Designing a minibinder against an anti-sigma factor antagonist

The target is an anti-sigma factor antagonist, a type of bacterial protein that helps regulate transcription. Its site is a mostly helical surface, where leucines and isoleucines lie among serines and a few charged side chains.

The target sequence is: MKYTVEKTEKYVLFQLHEEKLTSITAPDLKTELVTLNAEGFNNIILNMTDVKYADSSGLSSILIGNRVCNNSGGLFVMCNVNDHVMKLLKISQLDTILTLLPTVEEGIDAVFLHEIQGDLEDEESAE

The starting binder, a helical protein of 79 residues, is: SNMSKKELKEELQDQFTEVFLEIIIKKVDEMEEDSEERIEKLKKLNNDMMGELEDIVEEYLESGEGDFVDFVREKLKGR

Modelled complex:
């Protein structure tokens, strides 16, 4: 699987360089996202600029990445999603559980806002 | 870490989700045009399958046999 990873103090910028997220590439994506989270990176921005197509394996791996980030108190953001993948997300209603933003800059802003909101939610859910 | 009953249920729910997404994506790929009626029909199908998720997972945990993906495909047959 072709990809670029930029690790910062607050987030990982993960850019896929694959045109297709299918059963061939999706297991590798799942492994990388889970591994990054296990290394302590709770905020991941997935840049989808080069992705043209995703199947059920691809979407499933994305959902797992979203869950591991959320379970660790972080945020998983998808950026630059094309019209075809966006259509799949909307029909399957995954757009209601995923954080979808047009650009990486907006994804970075969302990570910082999430850290503030996460602190407040932890205090309210302490029962 | 050791997988709890809750973690196992989540794993089965993930497998169910992948099967129903396979069904939805195949139907989207078969769609010749993006009519509002066809899109709404697919959204309804998605909602129906998601509504069955918990019941099908619980049924498998209580009395299911064999591979869970095969069990799910049998339950969703004809969708």
């Amino acid at each position: 699987m072709k990809y670029t990873v930029e690790k910062t103090e607050k987030y990982v910028l993960f850019q896929l360089h694959e045109e297709k997220l299918t059963s061939i590439t999706a297991p590798d994506l799942k492994t990388e996202l889970v591994t990054l989270n296990a290394e302590g990176f709770n905020n991941i921005i997935l840049n989808m600029t080069d992705v043209k197509y995703a199947d059920s394996s691809g979407l499933s791996s994305i959902l797992i990445g979203n869950r591991v980030c959320n379970n660790s108190g972080g945020l998983f953001v998808m950026c630059n999603v094309n019209d075809h993948v966006m259509k799949l997300l909307k029909i399957s209603q995954l757009d209601t559980i995923l954080t979808l933003l047009p650009t990486v800059e907006e994804g970075i802003d969302a990570v910082f806002l999430h850290e503030i909101q996460g602190d407040l939610e932890d205090e309210e859910s302490a029962e | 870490s050791n997988m709890s009953k809750k973690e196992l249920k989540e794993e089965l729910q993930d497998q169910f989700t992948e099967v129903f997404l396979e069904i939805i994506i195949k139907k989207v790929d078969e769609m010749e045009e993006d009519s509002e009626e066809r899109i709404e029909k697919l959204k309804k199908l998605n909602n129906d399958m998601m509504g069955e998720l918990e019941d099908i997972v619980e049924e498998y945990l209580e009395s299911g046999e064999g591979d869970f993906v095969d069990f799910v495909r049998e339950k969703l047959k004809g969708r």

All structures and binding effects described here come from computation, and none has been measured.

The binder's first helix runs past the target's Arg67, Ser60, Ser56 and Leu88. A loop then passes the target's Lys87, and the second helix meets the target's Ile91, Ser92 and Gln93. Each candidate makes a few swaps in the current lead, initially the starting design, and is compared with it. Swapped residues always belong to the binder.

The first candidate changes Asp34 to Trp, Lys43 to Leu and Asn47 to Gln. Asp34, in the loop, forms a salt bridge with the target's Lys87. On the second helix, Lys43 rests against the target's Ile91 and Asn47 hydrogen-bonds to its Gln93. Predicted binding is much weaker. The binder cannot be placed reliably, so there are no new contacts to read. Losing the salt bridge may contribute, but the three swaps cannot be separated.

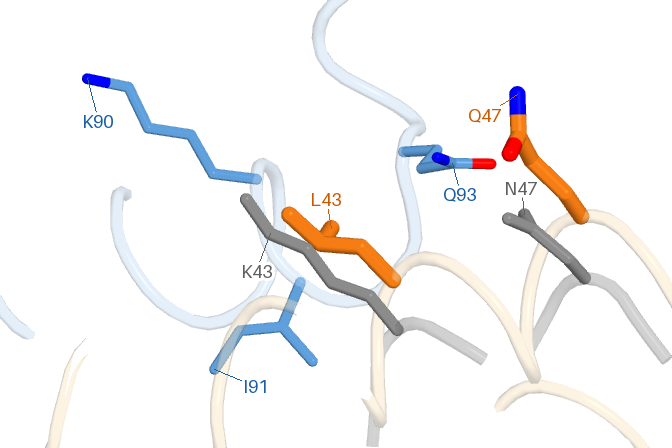
Lys43 to Leu and Asn47 to Gln near the target's Lys90, Ile91 and Gln93, with old side chains gray, new ones orange and target residues blue. These views use one predicted model apiece and draw its polar contacts as dashes; some don't hold up in repeat predictions, and the text doesn't count them.

The next candidate alters the first helix with Glu18 to Tyr, Ile25 to Tyr and Asp29 to Leu. Glu18 lies against the target's Ser56, Ser57 and Ser60, hydrogen-bonding to Ser57. Ile25 meets the target's Asp55, Ser56 and Leu88, while Asp29 grazes its Tyr53 and His84. This combination comes out far behind in the prediction, with no trustworthy binding geometry. One possible cause is that an aromatic ring is a poor substitute for a carboxylate among serine hydroxyls.

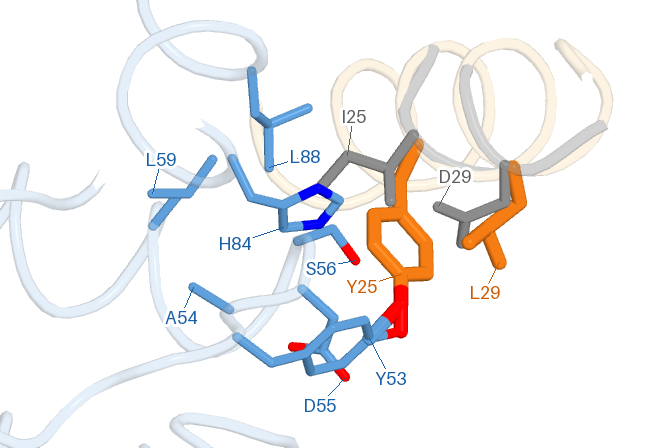
Ile25 to Tyr and Asp29 to Leu near the target's Tyr53, Asp55, Ser56, His84 and Leu88.

Asp29 to Asn and Asp34 to Ser together remove two negative charges, one at the edge of the site and one paired with the target's Lys87. Predicted affinity decreases sharply. Asn29 only brushes the target's Tyr53, and Ser34 hydrogen-bonds to Lys87. A neutral hydroxyl probably cannot replace the attraction between opposite charges, though Asn29 may share the cost.

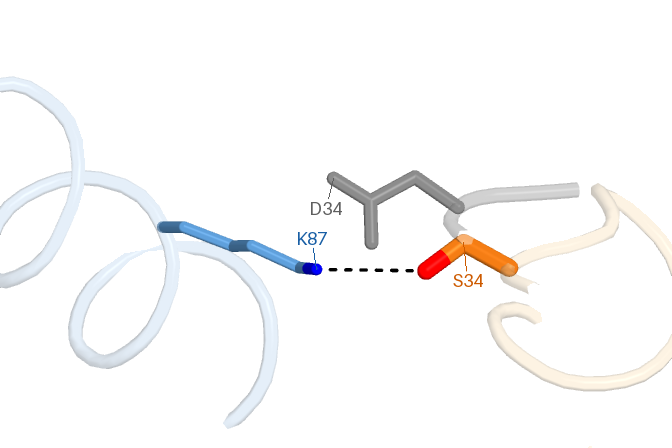
Asp34 to Ser beside the target's Lys87.

Another candidate combines Glu22 to Asp, Ile25 to Tyr and Asn47 to Ser. Glu22 has only a glancing contact with the target's Ser56, Ile25 sits over its Asp55, Ser56 and Leu88, and Asn47 bonds to its Gln93. The set is computed to be favorable and becomes the current lead. Asp22 and Ser47 keep their predecessors' contacts, while Tyr25 reaches further, to the target's Leu59 and Ser92, and hydrogen-bonds to the latter. The binder's Glu10 also settles against the target's Arg67. Tyrosine offers a ring for the leucines and a hydroxyl for the serine, which is an appealing explanation, but it arrives with two other swaps.

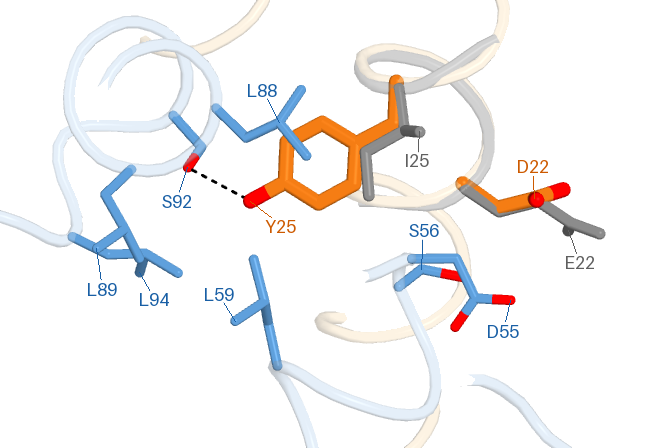
Ile25 to Tyr and Glu22 to Asp near the target's Asp55, Ser56, Leu59, Leu88 and Ser92.

On this new background come Glu18 to Gln, Tyr25 to Leu and Asp34 to Glu. These positions face the target's serine cluster, its Leu59 and Leu88 patch, and its Lys87, respectively. Predicted binding weakens greatly. Gln18 touches only the target's Ser60 and loses the bond to Ser57, and Leu25 falls short of the target's Leu59 and Ser92. Glu34 keeps the salt bridge. The binder's Leu21 gains the target's Leu59, but its Val28 leaves Leu88. Since glutamine is nearly the shape of glutamate, the lost contacts suggest that the serines prefer a charged hydrogen-bond acceptor.

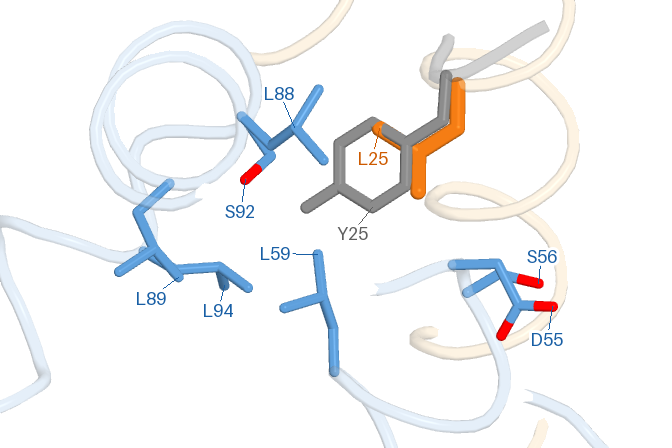
Tyr25 to Leu among the target's Asp55, Ser56, Leu59, Leu88 and Ser92.

The following candidate carries Ser35 to Asp, Asn46 to Trp and Ser47 to Asn. Ser35 is a loop residue with no lasting target contact. Asn46 lies against the target's Ser92 and bonds to its backbone, and Ser47 bonds to the target's Gln93. The result is computed to be strongly unfavorable. Both hydrogen bonds survive, Trp46 adds the target's Leu94, and the binder's Lys43 meets Gln93. Elsewhere, however, the binder's Val28 and Asp34 lose their close packing with the target's Leu88 and Lys87. The bulky indole may shift the whole binder, trading contacts in one place for those in another.

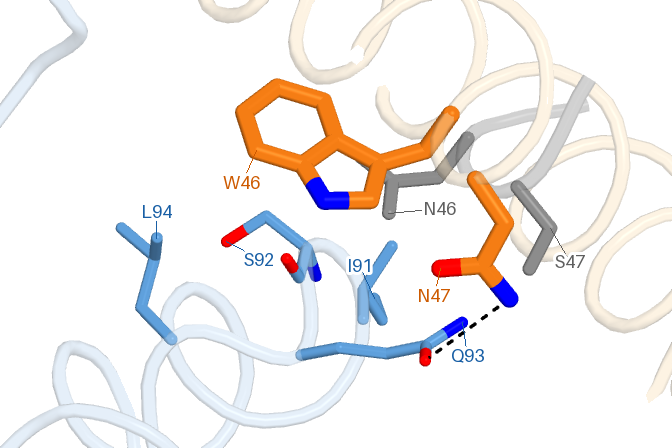
Asn46 to Trp and Ser47 to Asn beside the target's Ile91, Ser92, Gln93 and Leu94.

Glu10 to Arg and Asp34 to His each replace an acid in a salt bridge, the former with the target's Arg67 and the latter with its Lys87. Predicted affinity decreases. Arg10 still touches Arg67 but now brings like charges together, and His34 hardly reaches Lys87. Either repulsion or the lost pairing could explain the decline.

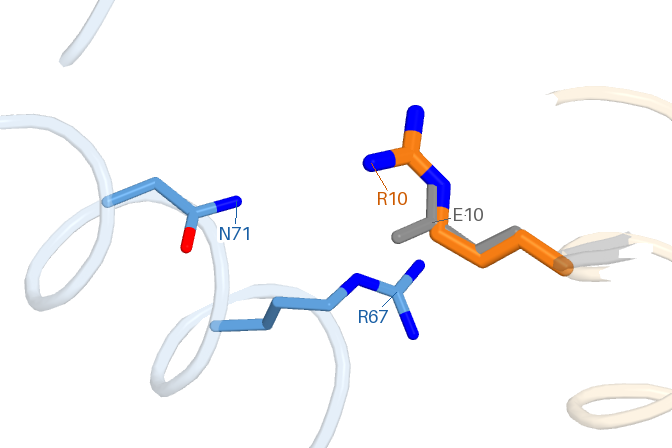
Glu10 to Arg near the target's Arg67 and Asn71.

Next are Glu10 to Gln, Tyr25 to Ile and Ser35 to Asp. Glu10 pairs with the target's Arg67, Tyr25 spans its Leu59, Leu88 and Ser92, and Ser35 has no steady partner. Predicted binding is about the same, so the current lead stays. Gln10 rests on Arg67 without a salt bridge, Ile25 gives up Leu59 and Ser92, and Asp35 remains free. Unless the effects cancel, neither that salt bridge nor the tyrosine's extra reach matters much.

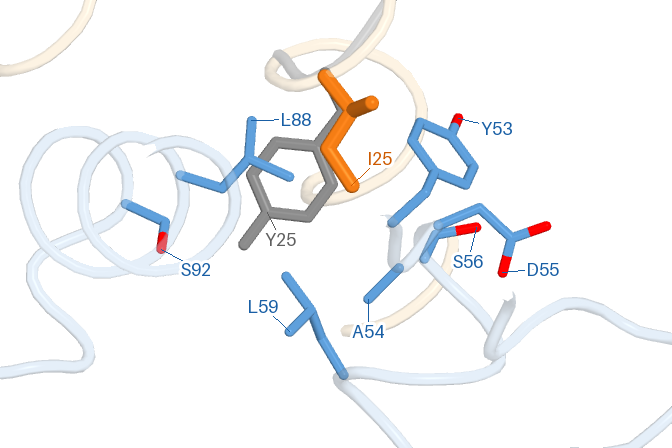
Tyr25 to Ile near the target's Asp55, Ser56, Leu59, Leu88 and Ser92.

Tyr25 to Ile is then joined by Asp29 to Tyr and Leu76 to Phe. Tyr25 holds its bond to the target's Ser92, Asp29 skims the target's Tyr53, and Leu76, in the third helix, is off the interface. This candidate comes out behind in the prediction. Ile25 loses Ser92, while Tyr29 lies against the target's His84 and hydrogen-bonds to it. The binder's Leu21 gains the target's Leu59, but Asp34 no longer sits snugly against the target's Lys87. The new ring at 29 may displace the loop, or Phe76 may disturb the binder's own packing.

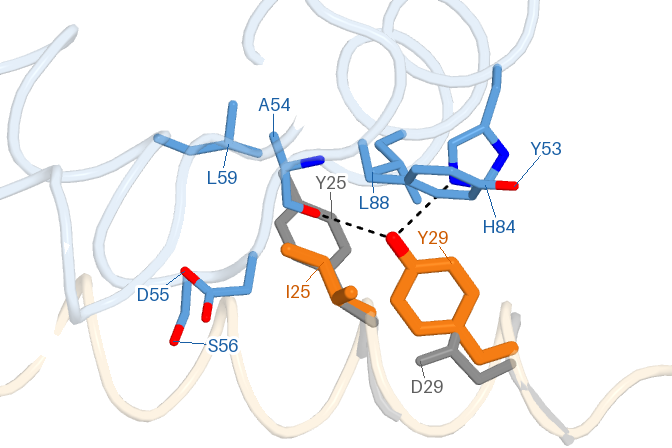
Tyr25 to Ile and Asp29 to Tyr near the target's Tyr53, Leu59, His84 and Leu88.

A further candidate pairs Glu10 to Gln with Phe20 to Lys, both on the first helix. Glu10 forms its salt bridge with the target's Arg67, and Phe20 makes no persistent target contact. Predicted affinity increases greatly, and this becomes the current lead. Gln10 stays against Arg67, and Lys20 just grazes the target's Ser92, contacts that do not explain so large a gain. Gln10 appeared earlier in a neutral candidate, which points toward Lys20, perhaps through how the binder's helices sit together, but neither swap is tested alone.

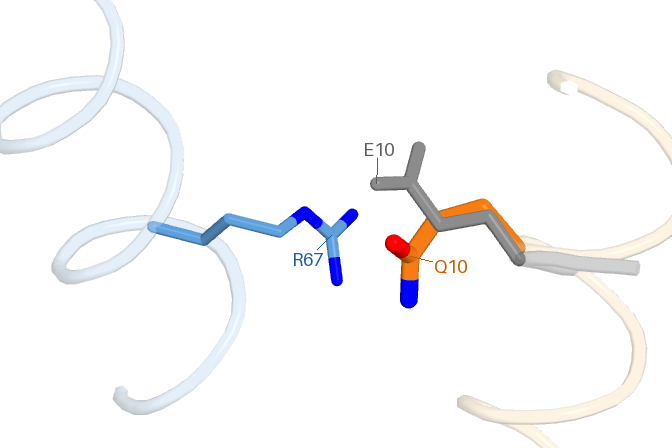
Glu10 to Gln beside the target's Arg67.

In this lead, Tyr25 hydrogen-bonds to both the target's Ser92 and the backbone of its Leu88. Tyr25 to Ile is now combined with Arg73 to Lys, at a third-helix position that does not engage the target. Predicted affinity is essentially unchanged, and the swaps are not kept. Ile25 makes neither bond, and the binder's Asp14 and Glu18 loosen from the target's Ile64 and Ser57. The binder's Leu21 picks up the target's Leu59, which may compensate.

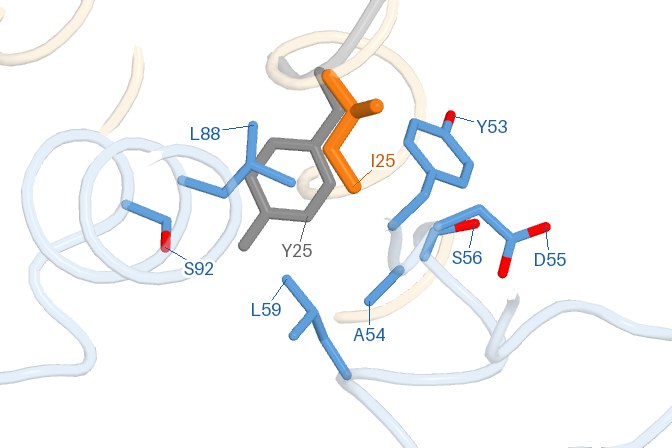
Tyr25 to Ile with the target's Asp55, Ser56, Leu59, Leu88 and Ser92.

Glu18 to Tyr and Lys20 to Leu replace the residue in the target's serine cluster and the one skirting its Ser92. Predicted binding is far weaker. Tyr18 touches only the target's Ser56, and Leu20 has no steady contact. The binder's Asp22 gains a hydrogen bond to Ser56, but its Asp14, Leu42 and Lys43 lose contacts with the target's Ile64, Ile91 and Gln93, respectively. Losing the carboxylate at 18 is again a plausible cause, as is returning a hydrophobic residue to 20.

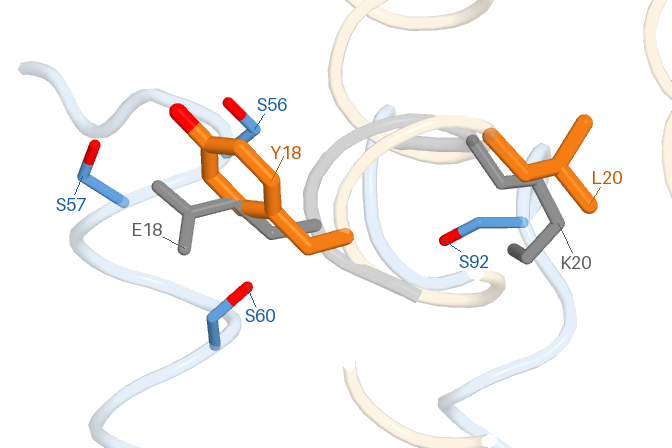
Glu18 to Tyr and Lys20 to Leu near the target's Ser56, Ser57, Ser60 and Ser92.

On the second helix, a candidate changes Lys43 to Gln and Asn46 to Gln. Lys43 leans on the target's Ile91 and bonds through its own backbone to the target's Gln93. Asn46 bonds to Gln93 and to the backbone of the target's Ser92. The pair is computed to be unfavorable. Gln43 and Gln46 bond instead to the backbone of the target's Lys90 and Ile91, respectively, while the binder's Ser47 loses Gln93 and its Val28 loses the target's Leu88. The original network seems to depend on side-chain length, and even one extra methylene at 46 may put it out of register.

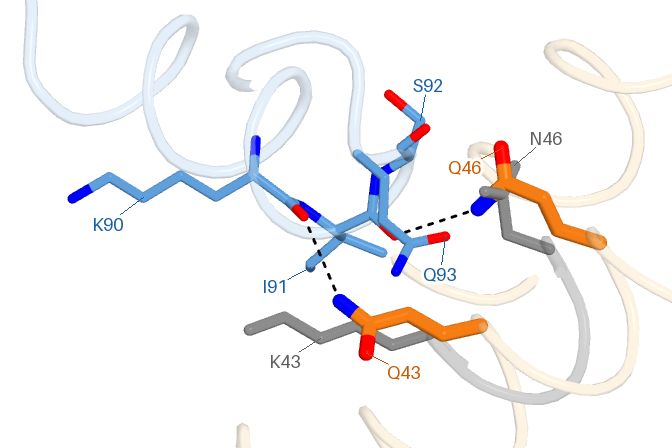
Asn46 to Gln and Lys43 to Gln beside the target's Lys90, Ile91, Ser92 and Gln93.

Asp14 to Thr, Ile39 to Leu and Leu42 to Ala come next. Asp14, on the first helix, touches the target's Ile64 and forms a salt bridge with its Arg67. Ile39 and Leu42, on the second, enclose the target's Ile91. Predicted affinity falls steeply, and the placement of the binder becomes uncertain. Removing a charge pair while thinning the hydrophobic cover of Ile91 may loosen both ends of the interface.

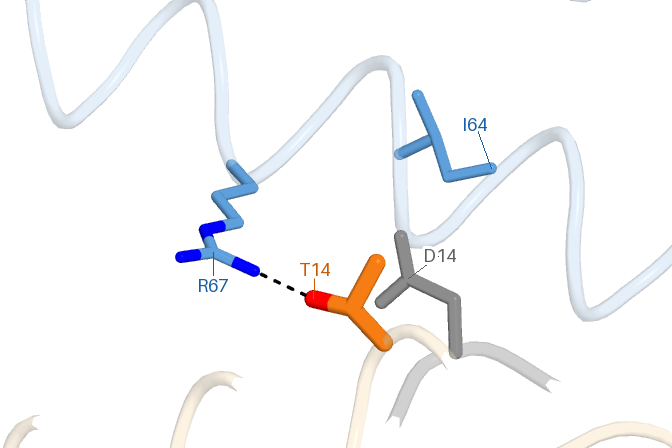
Asp14 to Thr near the target's Ile64 and Arg67.

Another combination is Tyr25 to Ile, Ser35 to Asp and Glu36 to Pro. Of the old residues, only Tyr25 steadily contacts the target, around its Leu88 and Ser92. The prediction puts this candidate level with the current lead, which is retained. Ile25 lacks the hydrogen bonds, Leu21 again reaches the target's Leu59, and the binder's Asp14 and Leu42 slip from the target's Ile64 and Ile91. Asp35 and Pro36 stay clear of the target. Proline is often tolerated at the start of a helix, which is where 36 sits.

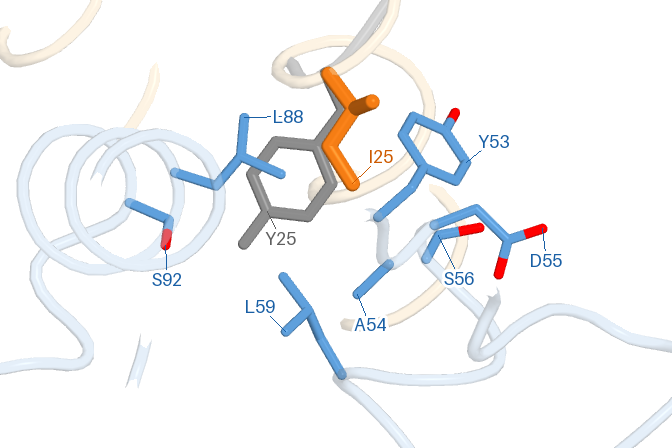
Tyr25 to Ile beside the target's Asp55, Ser56, Leu59, Leu88 and Ser92.

Tyr25 to Ile is also tried with Arg38 to Glu and Asp48 to Glu. Tyr25 covers the same leucine patch on the target, while the other two are second-helix residues without a target partner. Predicted binding hardly changes, and the lead stands. Neither glutamate makes a contact. Ile25 keeps the target's Asp55, Ser56 and Leu88, and Leu21 takes up its Leu59, while packing against its Ile64, Ser57 and Ile91 thins. These repeated ties suggest that tyrosine's hydrogen bonds are dispensable here.

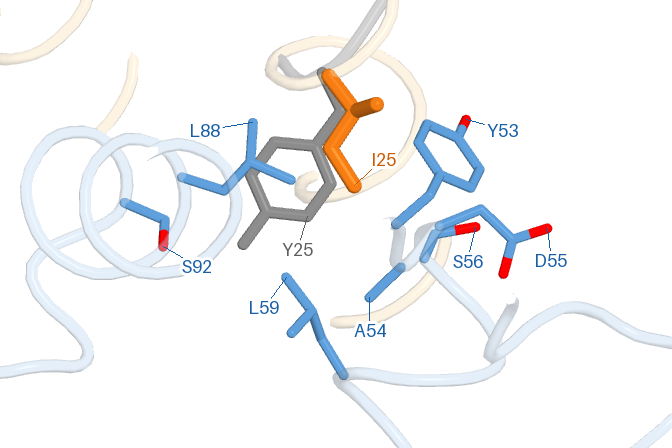
Tyr25 to Ile against the target's Asp55, Ser56, Leu59, Leu88 and Ser92.

Asp14 to Pro, Lys20 to Arg and Leu21 to Tyr all fall within the first helix. Asp14 pairs with the target's Arg67, Lys20 lies at the fringe of its Ser92, and Leu21 nestles against its Ser56 and Leu94. The candidate comes out far behind in the prediction, and no dependable complex emerges. Proline removes the charge and can kink a helix, while tyrosine may be too large for the space at 21.

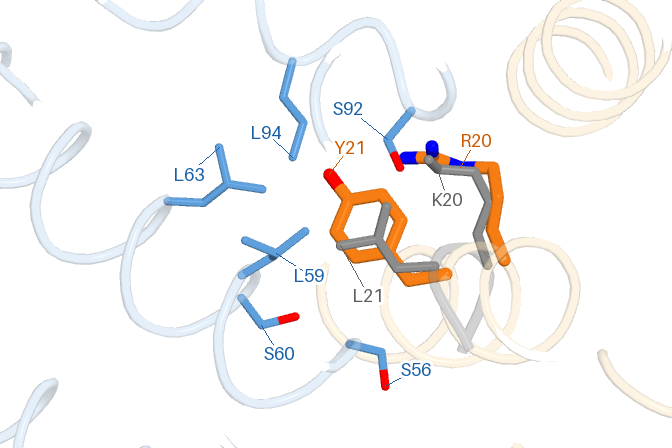
Leu21 to Tyr and Lys20 to Arg near the target's Ser56, Leu59, Ser60, Ser92 and Leu94.

The best design overall carries Glu10 to Gln, Phe20 to Lys, Glu22 to Asp, Ile25 to Tyr and Asn47 to Ser. Its predicted binding is much stronger than that of the starting design, and its interface is modelled with confidence.

Its sequence is: SNMSKKELKQELQDQFTEVKLDIIYKKVDEMEEDSEERIEKLKKLNSDMMGELEDIVEEYLESGEGDFVDFVREKLKGR

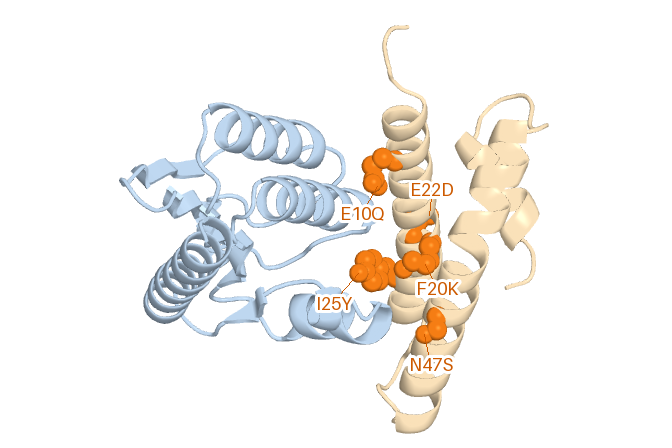
The whole final complex, with the target pale blue, the binder pale orange and side chains that differ from the start as orange spheres.

The predictions favor a hydrophobic center flanked by well-placed polar groups, although every position is judged from combined swaps. In the center, the binder's Leu21, Val28, Ile39, Leu42 and Lys43 cover the target's Leu88, Ile91 and Leu94, and either tyrosine or isoleucine serves at 25. Around it, they favor Asp14 for the target's Arg67, Glu18 for its serine cluster, Asp34 for its Lys87, and the short polar Asn46 and Ser47 for its Ser92 and Gln93. Neutral glutamine at 10 and lysine at 20 are favored as a pair. The changes to avoid, on this computed evidence, are replacing the acids at 14, 18 or 34, facing the target's Arg67 with a positive charge, putting bulky rings at 18, 21, 29 or 46, shrinking Leu42, and placing proline inside the first helix.